# Mutating a nanobody against a DUF2442 protein

The target is a DUF2442 domain-containing protein from Chloroflexota.

Target sequence: MVWIVDAKYVKDYQIWLRFNDNTEKIIDFKQKIFSENRRIFMPLKDMEYFKQVFLNRDSDTIQWPNGADIAPETLYGWQPIPVLQREPAM

Starting nanobody, numbered sequentially along the chain: QVQLVQSGGGLVQAGGSLRLSCAASVRGFRILIMGWYRQAPGKQRELVADIILGGIKNYADSGKGRFTISRDNAKNTVYLQMNRLKPEDTAVYYCHAIVLSDDVGWAWGQGTQVTVSS

The predicted pose of the binder on its target:
């Protein structure tokens, strides 16, 4: 069982998370938010609203003021989309 | 707190290369993101590239395919290799870090001028 013990807004649509097993992640929510059609998540497209994320100490997960939240297990299994970058030749 | 010391800028002809370096001096902070922004005269400061916690690299379109960011974790140093430079790359380049202690903070290097002549 995983839960979130600390969370901080970083920049853009990125949030730093620490889990109960001391795993740390920075998750970029931009792709998820802008592909999301559920009404409760629509305000998150506004970056100033997205910044209002907080750790709900009763549910041990992140939440926004309108009640939108994301399960800790979903965040724990979140696969960042790596951006392959060509290294300069040596 | 956190100090970012830059080196490696200068004047170069178009088509040339430069390597920027930025060393972080940190005590009591975790570095979550390190990278580079730039600001040309009359323009807003814009992201060039960064490396986030876990090693993922992000690049702005303006330097795509020409710029490479890397990090030496042992030295807390980030590098920007800039190849095939163009006059439009002329700007002040700022090293940037996002750090964590009790809260998240932004740190900036002093800036270094990169000038690309045609």
């Amino acid at each position: 069982m995983v839960w979130i013990v600390d969370a901080k807004y970083v920049k853009d649509y990125q949030i730093w998370l620490r889990f109960n097993d001391n795993t740390e992640k920075i998750i970029d929510f931009k792709q998820k938010i802008f592909s999301e059609n559920r009404r409760i998540f629509m305000p998150l497209k506004d970056m100033e609203y997205f910044k209002q994320v907080f750790l709900n100490r009763d549910s041990d997960t992140i939440q926004w003021p309108n009640g939108a939240d994301i399960a800790p297990e979903t965040l724990y299994g979140w696969q960042p989309i790596p951006v392959l970058q060509r290294e300069p030749a040596m | 707190q956190v100090q970012l010391v830059q080196s490696g800028g200068g004047l170069v002809q178009a088509g040339g290369s430069l390597r920027l370096s930025c060393a972080a001096s940190v005590r009591g902070f975790r570095i979550l993101i390190m990278g580079w922004y730039r600001q040309a005269p009359g323009k807003q400061r814009e992201l060039v590239a960064d490396i986030i916690l876990g090693g993922i690299k992000n690049y702005a379109d303006s330097g795509k395919g020409r710029f490479t960011i890397s990090r030496d974790n042992a030295k807390n140093t980030v590098y920007l290799q800039m190849n095939r430079l163009k006059p439009e790359d002329t700007a002040v380049y700022y090293c940037h870090a996002i750090v964590l202690s009790d809260d998240v903070g932004w740190a900036w290097g002093q800036g270094t001028q990169v000038t690309v002549s045609s």

Nothing here was measured: all structures and effects on binding are computed predictions.

1. Does I33L+K57Y+L100W leave predicted binding unchanged? The binder's Ile33 (CDR1) rests on target Ile26, its Lys57 (CDR2) forms a salt bridge with target Glu87, and its Leu100 (CDR3) lies against target Trp16. No, predicted binding goes down. The variant has no reliable pose, and no single mutation can be blamed.

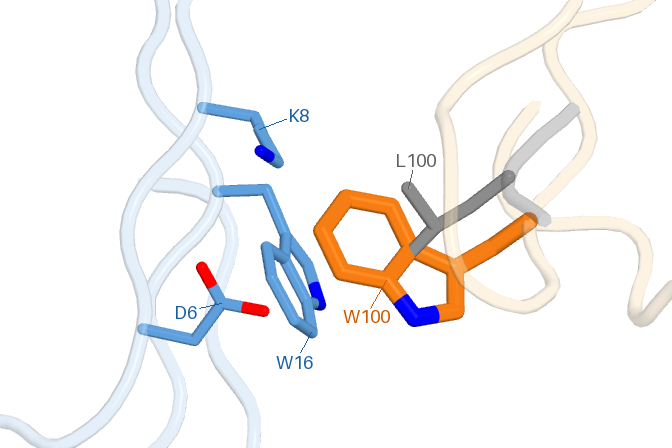
L100W overlaid on the earlier pose near target Lys8 and Trp16, with the old side chain gray, the new one orange and target residues blue. The close-ups each come from a single predicted structure, whose polar contacts are dashed; only those that persist from model to model count as bonds in the text.

2. Is I98Y likely to harm binding? The binder's Ile98, in CDR3, packs against Val10 and Lys11 on a target strand. Yes, it is predicted to be harmful. The pose becomes uncertain, perhaps because this design struggles to accommodate the larger ring.

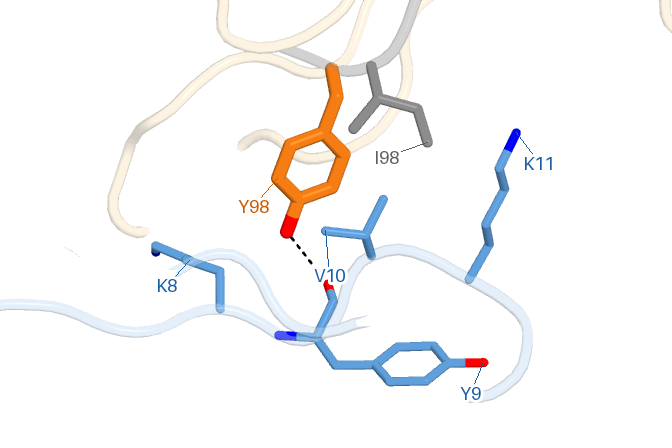
I98Y beside target Val10 and Lys11.

3. Is the binder predicted to bind better with K57L? This removes the lysine that pairs with target Glu87. No, about the same. The pose is uncertain, but the result suggests that the salt bridge contributes little.

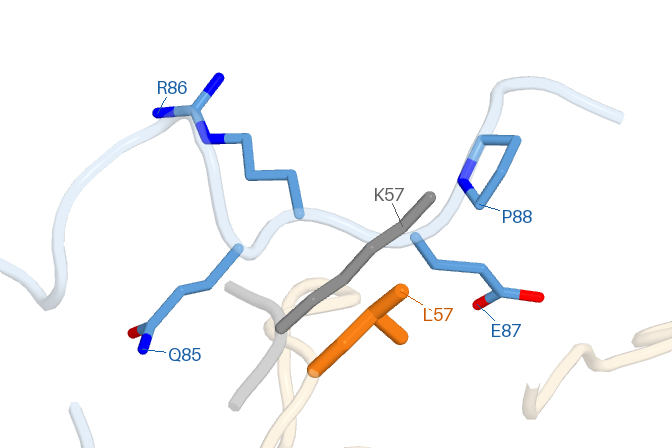
K57L near target Gln85, Arg86 and Glu87.

4. Would K57R bind better or worse than the working design? Arginine keeps the positive charge that Lys57 offers target Glu87. Neither, the prediction is about the same. Arg57 makes no lasting contact with the target, another sign that the charge pair is dispensable.

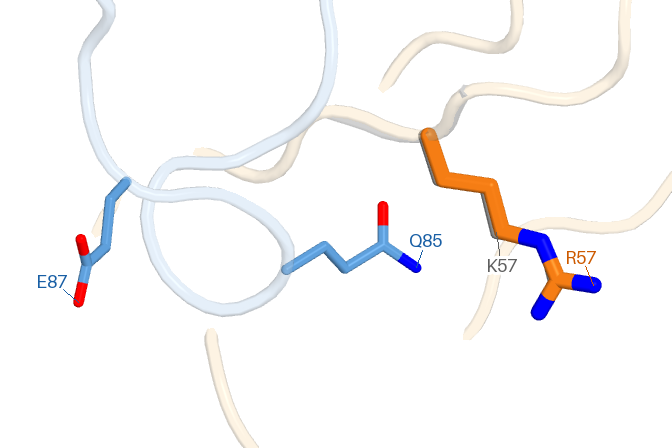
K57R near target Gln85 and Glu87.

5. Does Y59H+I98Q+V104A leave predicted binding unchanged? The binder's Tyr59 (CDR2) leans on target Gln85, Ile98 on target Val10 and Lys11, and Val104 (CDR3) on target Lys8. No, predicted binding falls, with no dependable pose. All three mutations reduce nonpolar surface, a plausible shared cost.

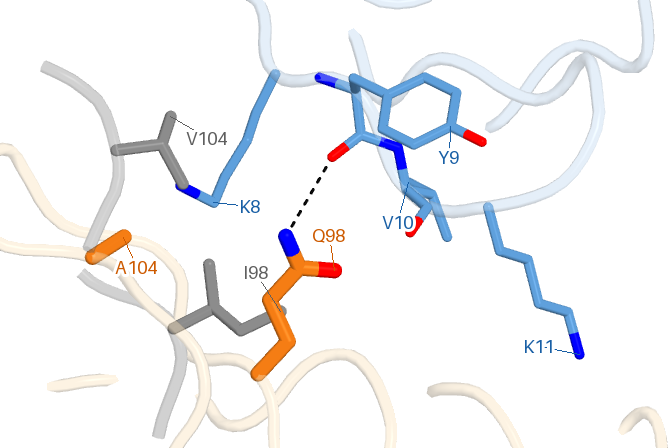
I98Q and V104A along target Lys8 to Lys11.

6. Is I56M+D102H+V104D likely to hurt binding? The binder's Ile56 (CDR2) sits against target Pro80, while in CDR3 Asp102 grazes target Lys8 and Val104 packs against it. Yes, the combination is predicted to hurt. With three changes and no trustworthy pose, the cause stays open.

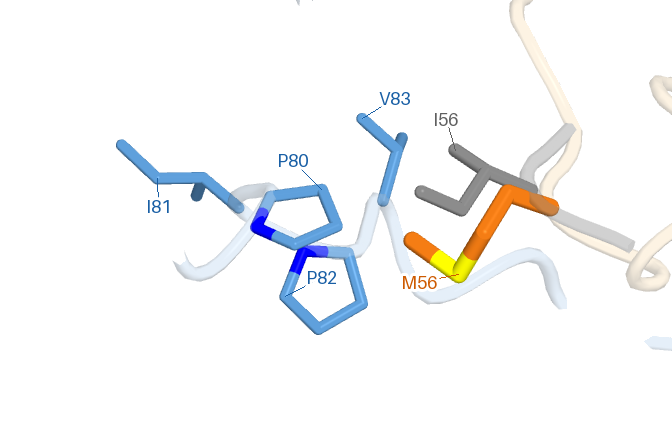
I56M overlaid on the earlier pose near target Pro80 to Val83.

7. Does the model favor Y59G? It strips away the binder side chain that rests on target Gln85. No, predicted binding is about the same. The pose shifts, Gly59 just brushes target Leu84 and Arg86, and the binder loses Ile56's contact with Pro80 and Lys57's salt bridge. These loop contacts appear not to be essential here.

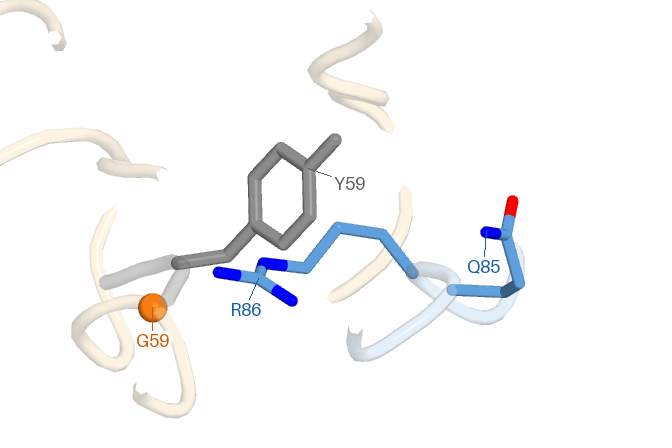
Y59G near target Gln85 and Arg86.

8. Would V104L raise or lower binding? The binder's Val104 lies against Lys8 on a target strand. Predicted binding drops, and the model cannot settle on a pose. Leucine is also hydrophobic, so valine's compact shape may be what matters.

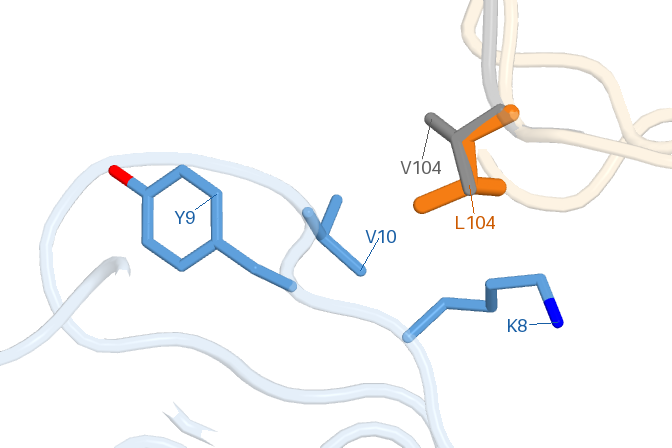
V104L beside target Lys8, Tyr9 and Val10.

9. Does G55K+I56Y+K57L leave predicted binding unchanged? In the binder's CDR2, Gly55 has no stable target contact, Ile56 touches target Pro80, and Lys57 pairs with target Glu87. No, predicted binding goes up, and this becomes the working design. Lys55 still makes no steady contact, but Tyr56 spans target Pro80 and Val83, and Leu57 lies against target Gln85 and Glu87. The binder's Leu53 gains target Lys25, while its Trp106 loses target Lys11. Broader packing on the target loop may explain the gain. K57L alone was neutral, and neither other mutation is isolated.

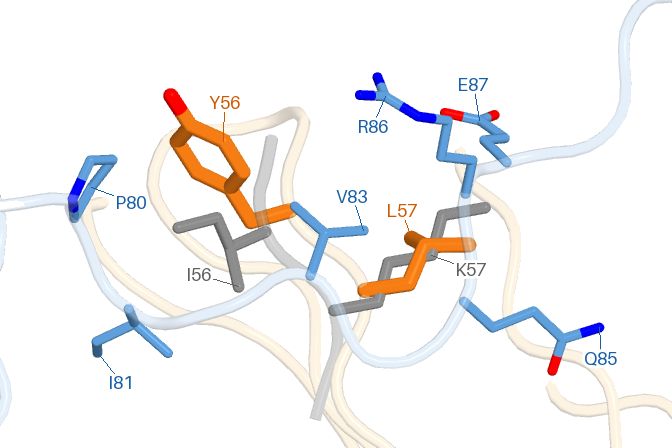
I56Y and K57L near target Pro80, Val83, Gln85 and Glu87.

10. Is Y56F likely to be harmful? It removes the hydroxyl from the binder ring that covers target Pro80 and Val83. No, it is predicted to be neutral, and Tyr56 stays. Phe56 keeps only the Val83 contact, suggesting that the hydroxyl and the contact with Pro80 matter little.

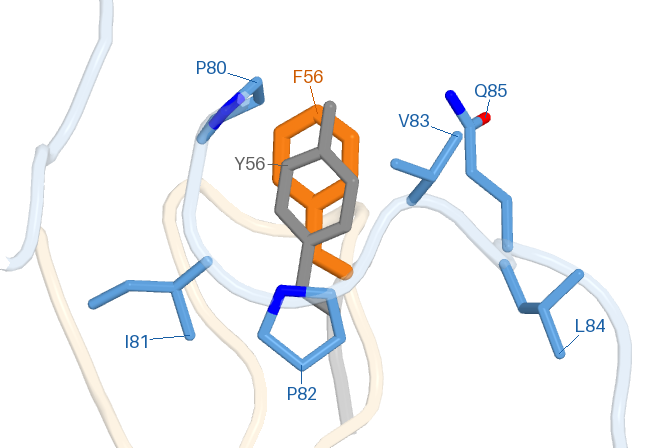
Y56F beside target Pro80 and Val83.

11. Does predicted binding improve with I98D? The binder's Ile98 presents a hydrocarbon surface to target Val10 and Lys11. No, it is far worse, and no reliable pose emerges. Aspartate could in principle pair with the lysine, but losing nonpolar packing and placing a charge beside valine probably cost more.

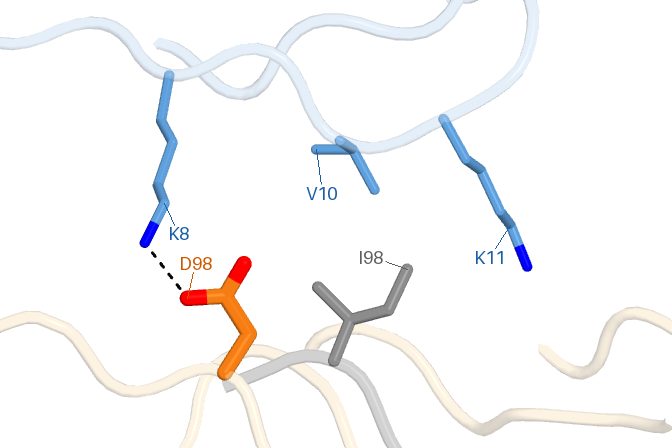
I98D near target Lys8, Val10 and Lys11.

12. Would I52Y bind better or worse than the working design? The binder's Ile52, in CDR2, touches target Ile26 on a strand and Ile81 in a loop. Better, the model predicts, and the mutation is carried forward. Tyr52 keeps both contacts, and also packs against and hydrogen bonds to target Gln14. The binder's Leu57 gains a backbone-to-backbone hydrogen bond with target Gln85, though Tyr56 leaves target Pro80. Tyrosine seems to suit this mixed surface, offering a ring to the isoleucines and a polar tip to the glutamine.

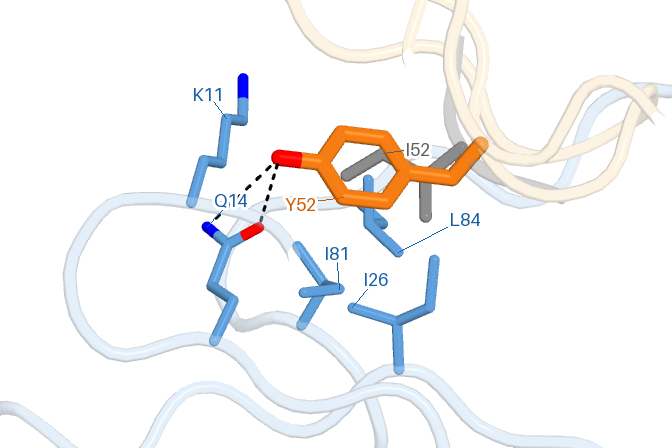
I52Y among target Gln14, Ile26 and Ile81.

13. Does Y52N+I98L+D102E leave predicted binding unchanged? The binder's Tyr52 engages target Gln14, Ile26 and Ile81, Ile98 meets target Val10 and Lys11, and Asp102 skims target Lys8. No, predicted binding falls sharply, leaving no dependable pose. Losing the ring at 52 is a plausible cause, but the other two mutations may contribute.

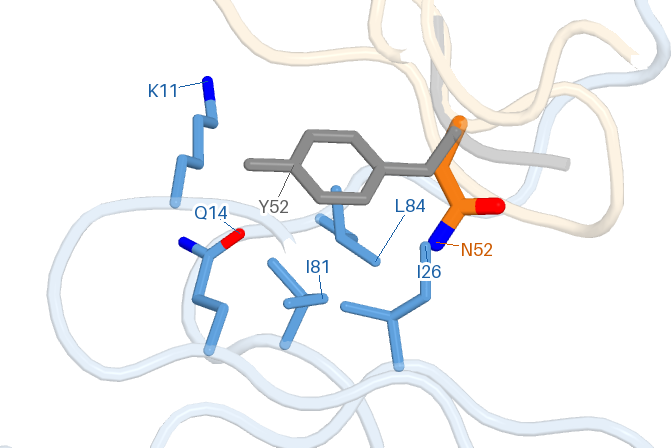
Y52N overlaid on the earlier pose near target Gln14, Ile26 and Ile81.

14. Is Y52M likely to harm binding? A flexible, nonpolar chain replaces the binder tyrosine that bonds to target Gln14 and touches Ile26 and Ile81. Yes, it is predicted to be harmful. Met52 retains only Ile26, and Leu57's backbone bond to target Gln85 disappears. Hydrophobicity alone apparently cannot replace tyrosine's shape and hydrogen bond.

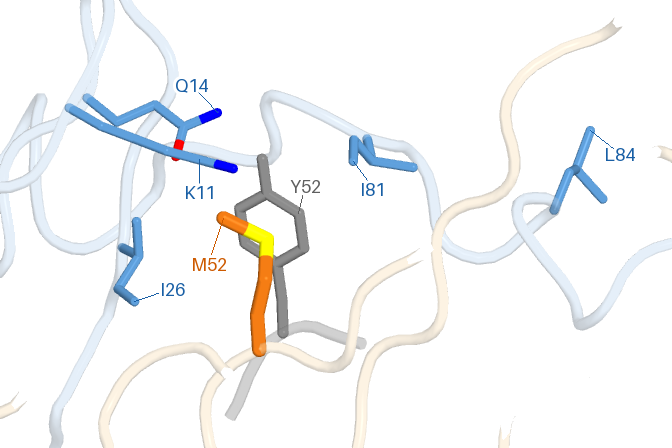
Y52M among target Gln14, Ile26 and Ile81.

15. Is the binder predicted to bind better with Y56L? In the working design, its Tyr56 now lies against target Arg86. No, worse. The pose shifts and Leu56 settles on target Ile81 and Pro82. The binder's Asp102 gains a backbone hydrogen bond to target Lys8 and its Trp106 regains target Lys11, but Leu53 loses target Lys25 and Ile26, and Leu57 loses its bond to target Gln85. Since phenylalanine was tolerated earlier, an aromatic ring may help hold CDR2 in place.

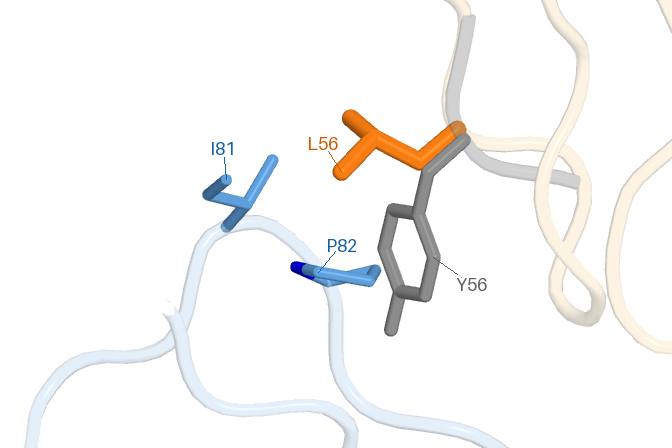
Y56L near target Ile81 and Pro82, with the old binder laid onto the new pose.

16. Would Y52W+Y56K+L57T strengthen or weaken binding? The binder's Tyr52 contacts target Gln14, Ile26 and Ile81, Tyr56 contacts target Arg86, and Leu57 bonds to target Gln85 and rests on Glu87. Predicted binding weakens. The binder docks differently, with Trp52 on target Tyr9 and neither Lys56 nor Thr57 in steady contact. Changing all three probably undoes CDR2's fit, though their separate effects are unknown.

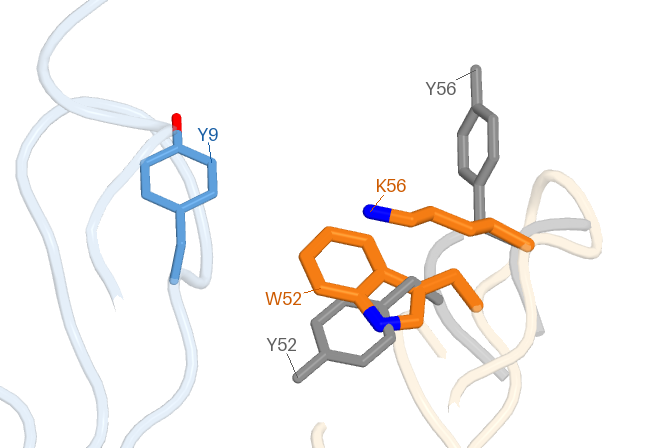
Y52W and Y56K with target Tyr9, the old binder laid onto the new pose.

17. Does I98Y leave the current working design's predicted binding unchanged? The binder's Ile98 still sits on target Val10 and Lys11. No, predicted binding goes up, and the mutation is kept. Tyr98 touches the same two residues, so the contacts alone do not explain the gain. This mutation hurt in round 2, and the remodeled CDR2 may now position the binder so that the ring fits.

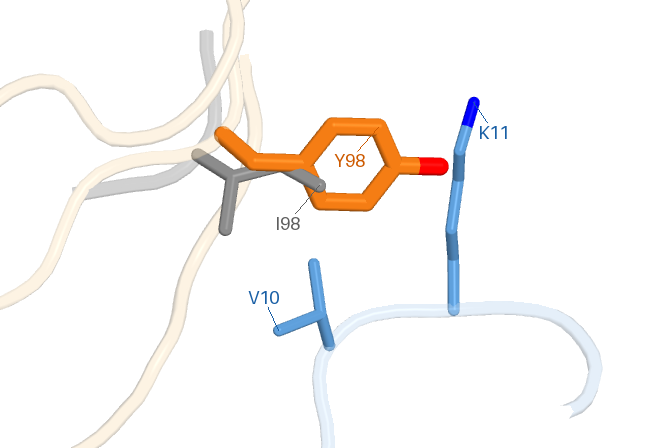
I98Y against target Val10 and Lys11.

The best design overall carries I52Y+G55K+I56Y+K57L+I98Y. It is predicted to bind far better than the starting nanobody, with moderate confidence in the modeled interface.

Final sequence: QVQLVQSGGGLVQAGGSLRLSCAASVRGFRILIMGWYRQAPGKQRELVADIYLGKYLNYADSGKGRFTISRDNAKNTVYLQMNRLKPEDTAVYYCHAYVLSDDVGWAWGQGTQVTVSS

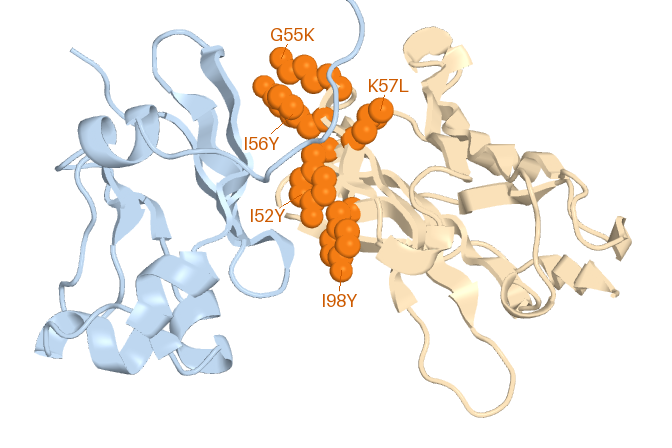
The final complex, with the target pale blue, the binder pale orange and the side chains that differ from the start as orange spheres.

For this target, the predictions favor broad packing on its strands, supported by its loop from Ile81 to Glu87. At binder position 52 they favor tyrosine, which covers target Ile26 and Ile81 and hydrogen bonds to Gln14. Position 56 prefers an aromatic ring near target Val83 and Arg86. Position 98 suits a largely nonpolar side chain over target Val10 and Lys11, with tyrosine favored only after the CDR2 changes.

The binder's Leu32 and Leu100 cover target Trp16, Ile33 and Leu53 meet target Ile26, and Arg30 pairs with target Glu24, though none was tested alone. Val104 and a backbone hydrogen bond from Asp102 engage target Lys8. The starting salt bridge at 57 and the ring at 59 look dispensable. The predictions argue against aspartate at 98, methionine at 52, and leucine at 56 or 104.